Designing a minibinder against a Fis family transcriptional regulator

The target was a Fis family transcriptional regulator from Comamonas.

Target sequence: MSRTRFFRSGGKPQGDPLKAINHHHTLLKAQEVADTMQPLRDGFGVMRAGVASHDHYVVVYTIFRIASEIEKQGVVRGLAEHIQQALQACDSYYSRCMCADVWTAHELEFSELDAMANMIELHEFQLKQLTLAELHAAARKLIARTQSTGGEVYRADIDLKNMKPMQQQKQGVPA

Starting binder sequence: MTEEEKKLLLKQLAFKIDQLKFLKKFFPDDDDDEDLDKLIEDIEEKFEILEKYAKDDEKFAEILEELRKKFKKR

Predicted structure:
Amino acid sequence: MSRTRFFRSGGKPQGDPLKAINHHHTLLKAQEVADTMQPLRDGFGVMRAGVASHDHYVVVYTIFRIASEIEKQGVVRGLAEHIQQALQACDSYYSRCMCADVWTAHELEFSELDAMANMIELHEFQLKQLTLAELHAAARKLIARTQSTGGEVYRADIDLKNMKPMQQQKQGVPA
Amino acid sequence: MTEEEKKLLLKQLAFKIDQLKFLKKFFPDDDDDEDLDKLIEDIEEKFEILEKYAKDDEKFAEILEELRKKFKKR
Repeated sequence: MSRTRFFRSGGKPQGDPLKAINHHHTLLKAQEVADTMQPLRDGFGVMRAGVASHDHYVVVYTIFRIASEIEKQGVVRGLAEHIQQALQACDSYYSRCMCADVWTAHELEFSELDAMANMIELHEFQLKQLTLAELHAAARKLIARTQSTGGEVYRADIDLKNMKPMQQQKQGVPA
Repeated sequence: MTEEEKKLLLKQLAFKIDQLKFLKKFFPDDDDDEDLDKLIEDIEEKFEILEKYAKDDEKFAEILEELRKKFKKR
């Protein structure tokens, strides 16, 4: 369990060195855990009720992706499977809501609900084991991965980079 | 660019914009976060690329414009 590795000297200078050191090395307080969990619980609640907006879904999905980064930090064992099931449930739900290429709110199916509810409790357990610095490091790794992968639904950097400029009627072959 | 590719790209862009808005709130004291700034620049670059494909697809252009308004409110 390494902890100091994820805090490199970035462009974030410390304001108060003594305060920053103490804050970053202590576990999240119970209220901080609750506050961090609140957007996840709110988003899950509206997804259960069938009235979620696109941004509610994105919050839930993003938090589960942060949970995946926390798992990769190596603090916990065995959560990889639960995280994968939750993300798969998210993908299934997203496909349903976006099947008409415009977000339409739907309820969770039973298996999706079960997978997400389980992961929500496991994520709270993750947070109780973290310092603020460790949580932020996981979120920053998510940002870096999102930049490099283009996302799972998105076919690719390759598709954009290898696409030719739009051609005016070079070929009229319909599909 | 196929119709399905356009729809997929719009979905991805919409997702990234909402994800960025959440992540910025997650780090409220980091106004000069380099990783977030690079993500913003990546989103802006994708808008520029996608706008080229909007000239001959009015529905695609409307959705892209809607996303741009959302992105500017971030």

All structures and binding changes described here are computational predictions, and none was observed experimentally.

Trial 1, F26L+E41A, ranked far lower than the starting design. In the binder's first helix, F26 had packed against target L135 and A139. Leucine lost that packing, leaving a backbone hydrogen bond to target H136, and the binder shifted. Position 41 had no stable contact either way, so the missing ring was the likelier cause, though it was not tested alone.

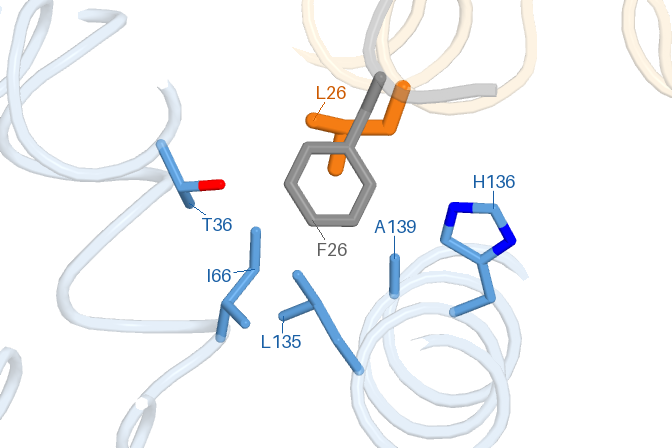
F26L near target I66, L135, H136 and A139, with the old side chain gray, the new one orange and target residues blue. The close-ups each come from a single predicted structure, whose polar contacts are dashed; the text counts only contacts that most of the models share.

Trial 2, L8F+L9M, left predicted affinity essentially unchanged, and the starting design remained the incumbent. Phenylalanine at binder position 8 kept the contact with target Y154 and added R155. Methionine at 9 gave up target L160 and only grazed Y154. The gain and loss may have offset each other.

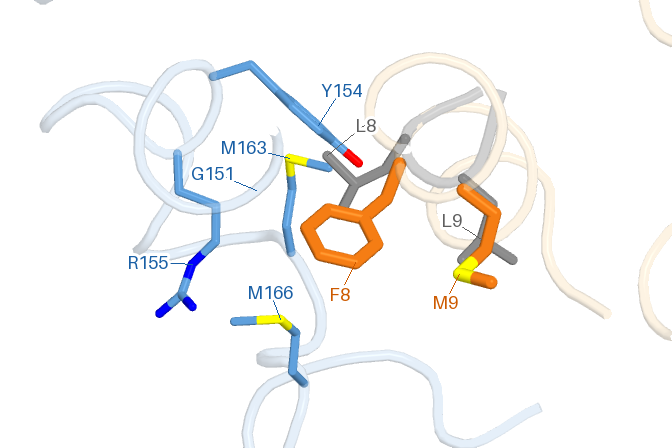
L8F+L9M near target Y154, R155 and M163, with the old binder laid onto the new pose.

In trial 3, F22V+D32E caused a large decrease in predicted affinity. Binder F22 had lain against target P39, V59, T62 and I63, whereas valine reached only V59 and T62, and the pose moved. Loop position 32 had no lasting contact before or after. This largely nonpolar site probably needed the bulk of the ring.

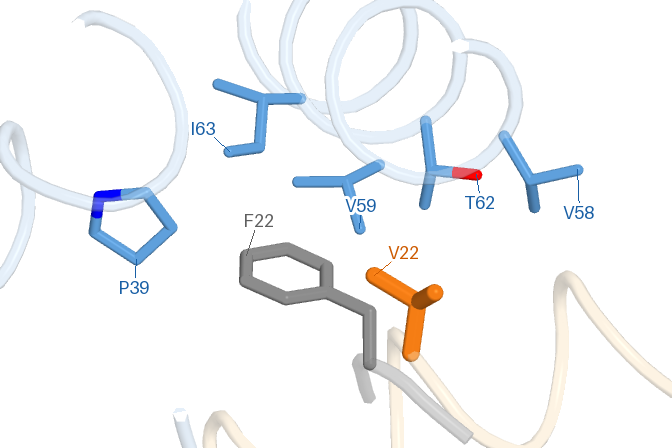
F22V among target P39, V58, V59, T62 and I63.

Trial 4, A14L+L23Q, ranked far below the incumbent and gave no reliable binding pose. Binder L23 had packed on target T62 and I143, while A14 only brushed target H54. A polar amide may have suited the leucine's site poorly, or the larger residue at 14 may have crowded the interface.

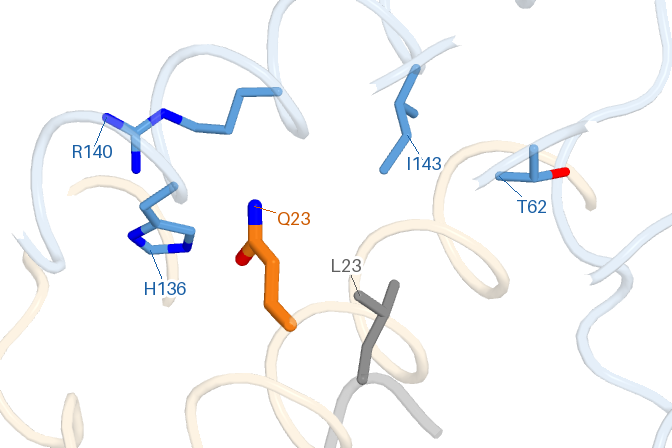
L23Q with target T62, H136, R140 and I143.

With L8V+D32M in trial 5, predicted affinity decreased sharply. The shorter valine lost binder L8's contact with target Y154, while methionine brought the binder's loop against target R140 and I143. In the shifted pose, binder D18 lost its hydrogen bond to target H54 and sat near the like charge of target D55. The new loop packing may have come at the expense of the first helix's fit.

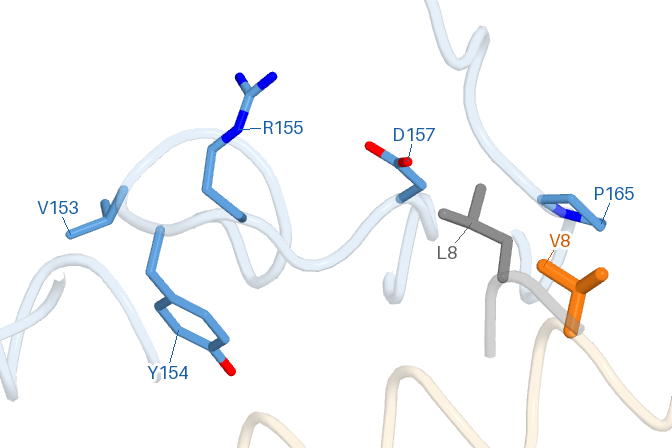
L8V near target V153, Y154, R155 and P165.

Trial 6, F27L+K38S, ranked higher and became the incumbent. Leucine in the binder's loop kept the phenylalanine's contacts with target H136, A139 and R140. In the second helix, K38 had simply rested against target Q147, whereas serine formed hydrogen bonds with it, including one involving backbone. Binder P28 also came to pack on target H136. A small hydroxyl suits a glutamine partner, but neither replacement could be credited separately.

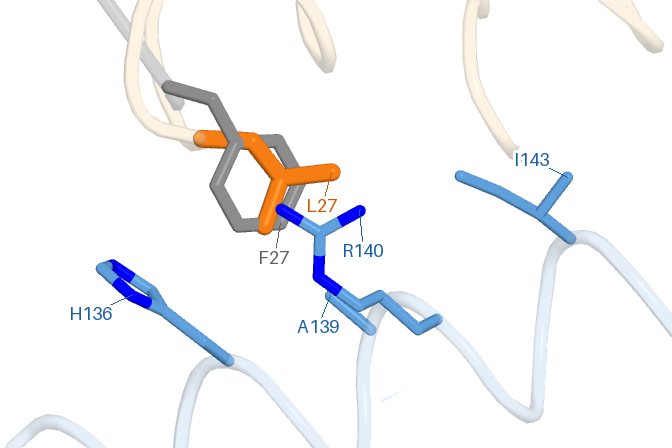
F27L against target H136, A139, R140 and I143.

Trial 7, L8M+Q12N+L27K+L36A, greatly decreased predicted affinity, and no dependable pose emerged. In the incumbent, binder L8 touched target I158, Q12 touched Y154, and L36 only skimmed I143. Lysine at 27 would have put a positive charge beside target R140, where leucine had packed. Repulsion was plausible, although any of the four replacements could have contributed.

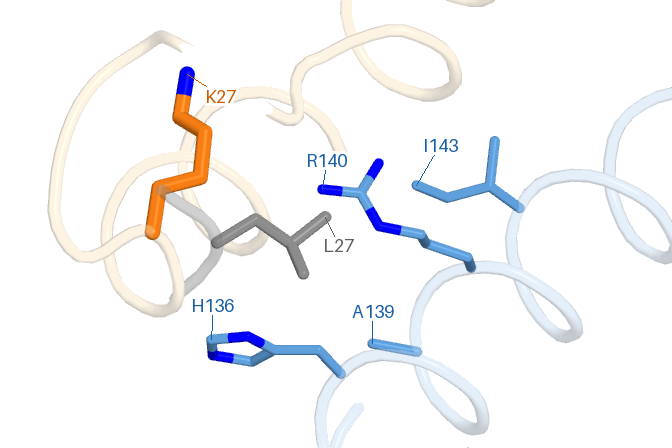
L27K near target H136, A139 and R140, with the variant laid onto the earlier design's pose.

Trial 8, M1T+D18L+D35Y+L39Q, also ranked much lower. Binder position 1 lost target M163, and leucine at 18 kept its packing on target D55 and V58 but could not hydrogen-bond to H54. Tyrosine at 35 lost the aspartate's salt bridge to target R140 and its packing on R140 and I143. Position 39 remained marginal. With the pose also shifting, no single loss could be blamed.

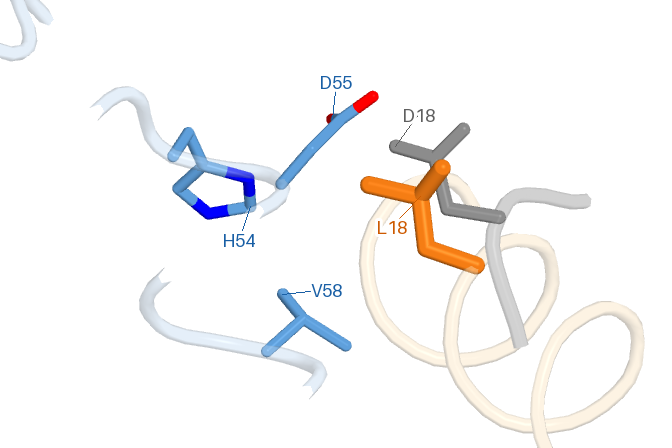
D18L beside target H54, D55 and V58.

In trial 9, E45S+K52R ranked level with the incumbent, which was retained. Serine removed binder E45's salt bridge to target K161, and arginine at 52 grazed target P165 just as lysine had. The pose shifted and binder L8 regained target Y154. The salt bridge appeared dispensable in this setting.

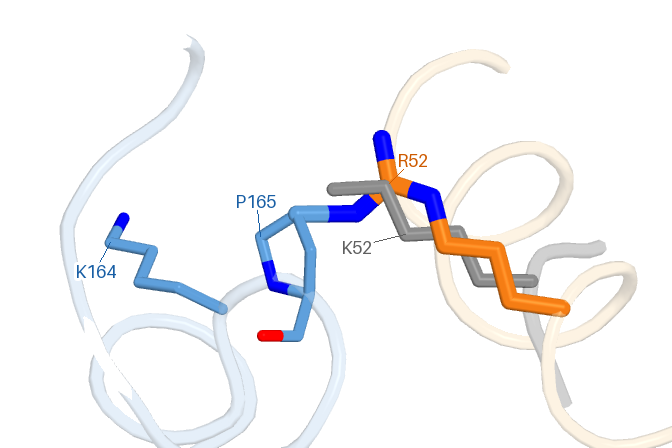
K52R near target K164 and P165.

Trial 10, Q12E+D42E, made no appreciable difference to predicted affinity and was not kept. Binder position 12 lost its packing on target Y154, and 42 its faint contact with Q147. In the altered pose, both glutamates lay close to target D157. Nearby like charges are usually unfavorable, so the contacts did not explain the even result.

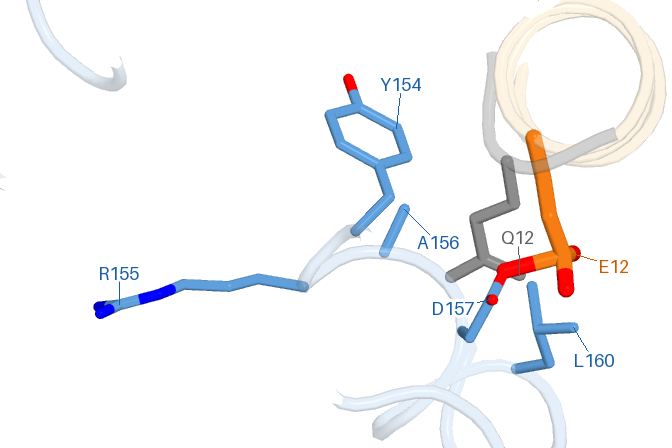
Q12E near target Y154, R155, D157 and L160.

Trial 11, F26L+D35A+D42E+K46M, increased predicted affinity and became the new incumbent. The longer glutamate at binder position 42 hydrogen-bonded to target Q147, which aspartate had scarcely reached. Alanine at 35 gave up the salt bridge to target R140 but still packed on R140 and I143, and methionine at 46 loosened the contact with target L160. Leucine at 26 lost packing on target T36, I66, L135 and A139 while keeping the backbone bond to H136.

The new hydrogen bond may have helped, but the pose shifted, and D42E had brought no gain alongside Q12E. F26L had also been part of the large decrease in trial 1, so its effect seemed to depend on the surrounding sequence.

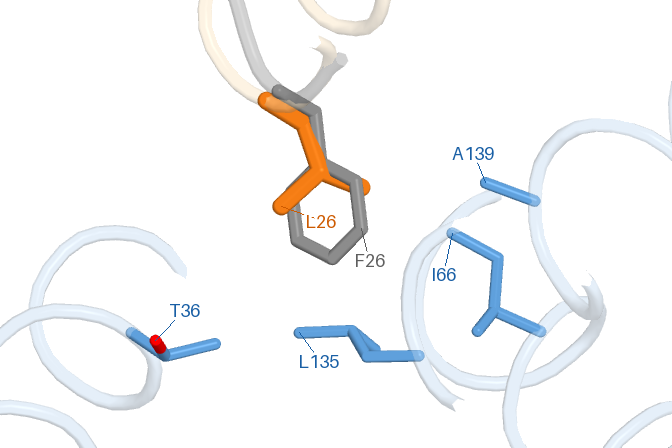
F26L with target T36, I66, L135 and A139.

Trial 12, L9M+L36I, ranked about the same and was set aside. Methionine lost binder L9's contact with target I158, and isoleucine at 36 stayed at the fringe of target I143. As in trial 2, losing the leucine's packing at position 9 carried no evident cost.

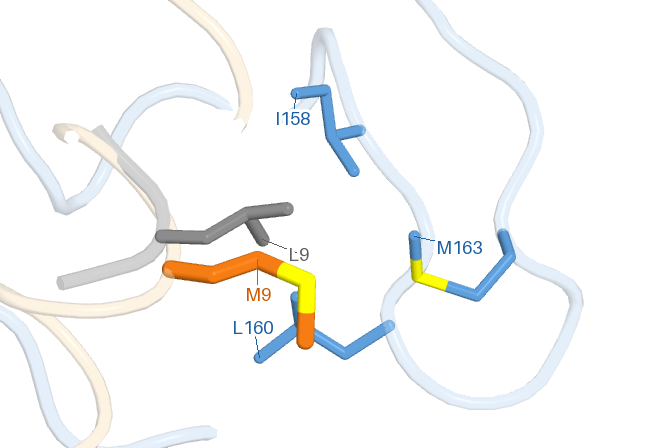
L9M near target I158, L160 and M163.

For E5D+L23A+L36F+E42D in trial 13, predicted affinity decreased steeply and no pose could be assigned with confidence. Alanine removed most of the binder side chain that had packed on target T62 and I143, and aspartate shortened the one bonded to Q147. Binder E5 and L36 had been peripheral. Both trials that replaced L23 had lost the pose, suggesting that it was an anchor, though neither changed it alone.

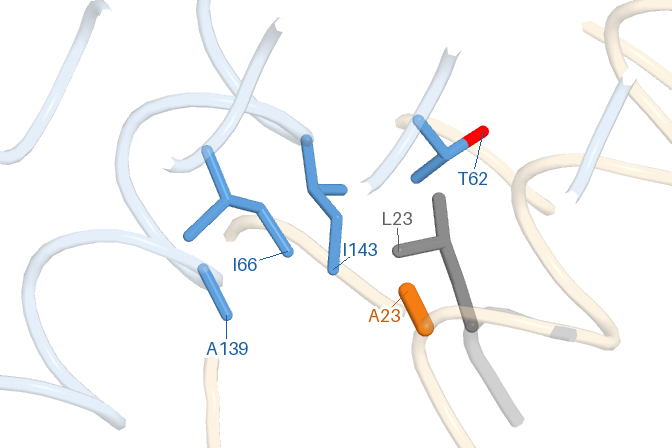
L23A among target T62, I66, A139 and I143.

Trial 14, Q12E+D18A, produced no clear change in rank, and the incumbent stayed. Binder Q12 had packed on target Y154 and bonded to its backbone. In a shifted pose, glutamate instead touched target G151 and bonded to the backbone of E152 and V153. Alanine at 18 lost the bond to target H54 but still packed on D55 and V58. This stretch of target backbone seemed to offer alternative polar partners.

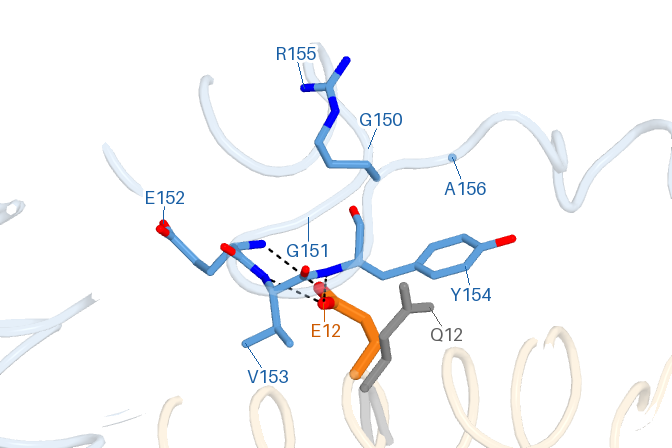
Q12E along target G151, E152, V153 and Y154.

With P28K+K52R in trial 15, predicted affinity held steady and neither replacement was carried forward. The binder's loop lost the proline's contact with target H136, while position 52 made no stable contact. As the pose moved, binder D30 formed a salt bridge with target R140, which may have compensated.

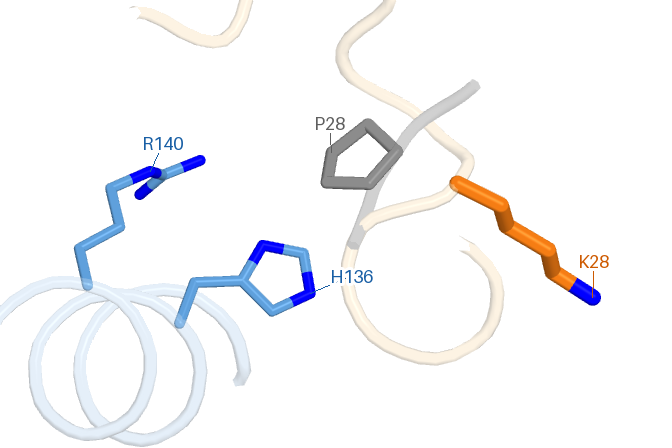
P28K near target H136 and R140.

Trial 16, L27V+A35I, ranked lower. Binder L27 had packed on target H136, A139 and R140, but valine only brushed A139. Isoleucine at 35 kept target I143 and lost R140, and the pose shifted. Since both phenylalanine and leucine had covered the site at 27, valine was probably too short, although the bulkier residue at 35 may have shared the blame.

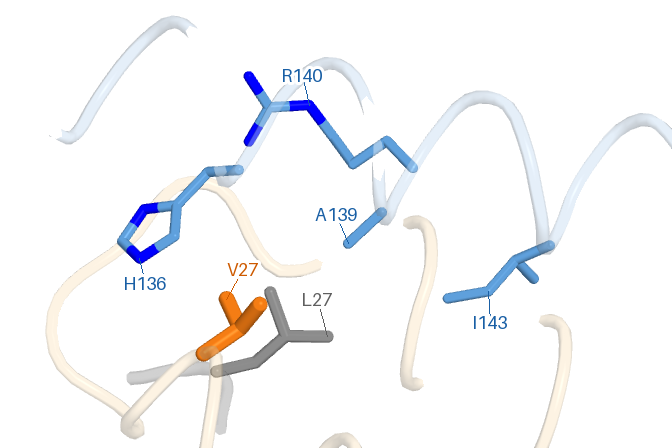
L27V with target H136, A139, R140 and I143.

Trial 17, D18A+L39M, ranked alongside the incumbent and did not displace it. Alanine at binder position 18 again gave up the bond to target H54 while keeping D55 and V58, and methionine packed on target I143 as L39 had. Binder K70 gained a salt bridge to target D55. Together with trial 14, this suggested that the H54 bond was not essential.

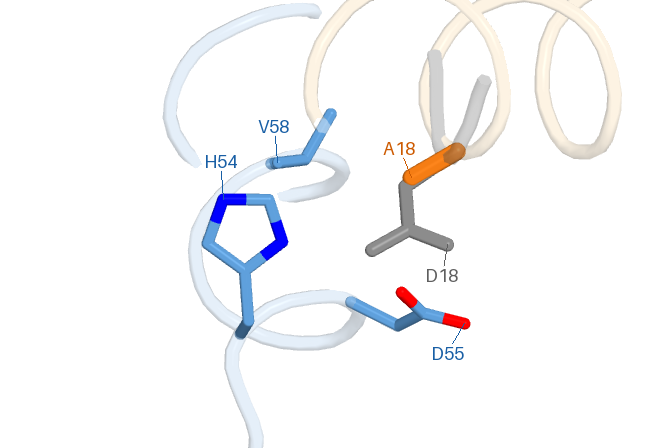
D18A beside target H54, D55 and V58.

The best design overall came from trial 11 and carried F26L+F27L+D35A+K38S+D42E+K46M. It ranked higher than the starting design, and its interface was predicted with confidence.

Final binder sequence: MTEEEKKLLLKQLAFKIDQLKFLKKLLPDDDDDEALDSLIEEIEEMFEILEKYAKDDEKFAEILEELRKKFKKR

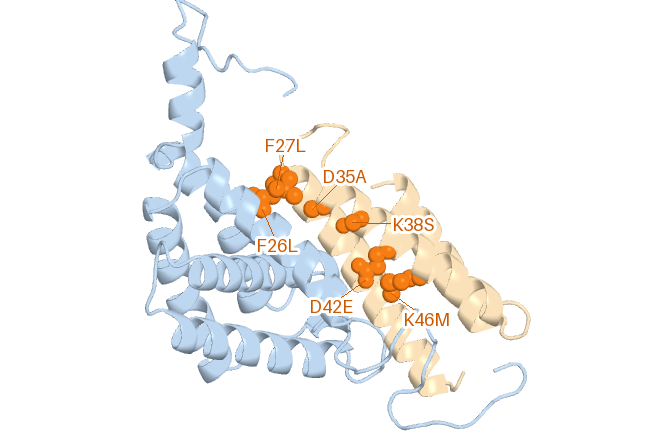
The final complex, with the target pale blue, the binder pale orange and side chains that differ from the start shown as orange spheres.

The predictions favor a nonpolar core on the binder's first helix and adjoining loop. That means a large ring at 22 against target P39, V59, T62 and I63, leucine at 23 against T62 and I143, and a side chain with at least leucine's reach at 27 against H136, A139 and R140. Binder F15 on target V58 and Y61, Q19 bonded to T62, and K7 and K11 paired with D101 also formed part of the modelled interface, but were never varied.

On the second helix, the favored combination placed a small residue at binder position 35, beside target R140 and I143, and hydrogen-bonding side chains at 38 and 42, facing target Q147. Binder positions 9, 12, 18, 28, 45 and 52 accepted some replacements with little predicted effect, and leucine at 26 was acceptable only in the later sequence. The predictions argue against shrinking 22, 23 or 27 to valine or alanine, making 23 polar, or putting a positive charge at 27, with the caution that each of these was tried together with other replacements.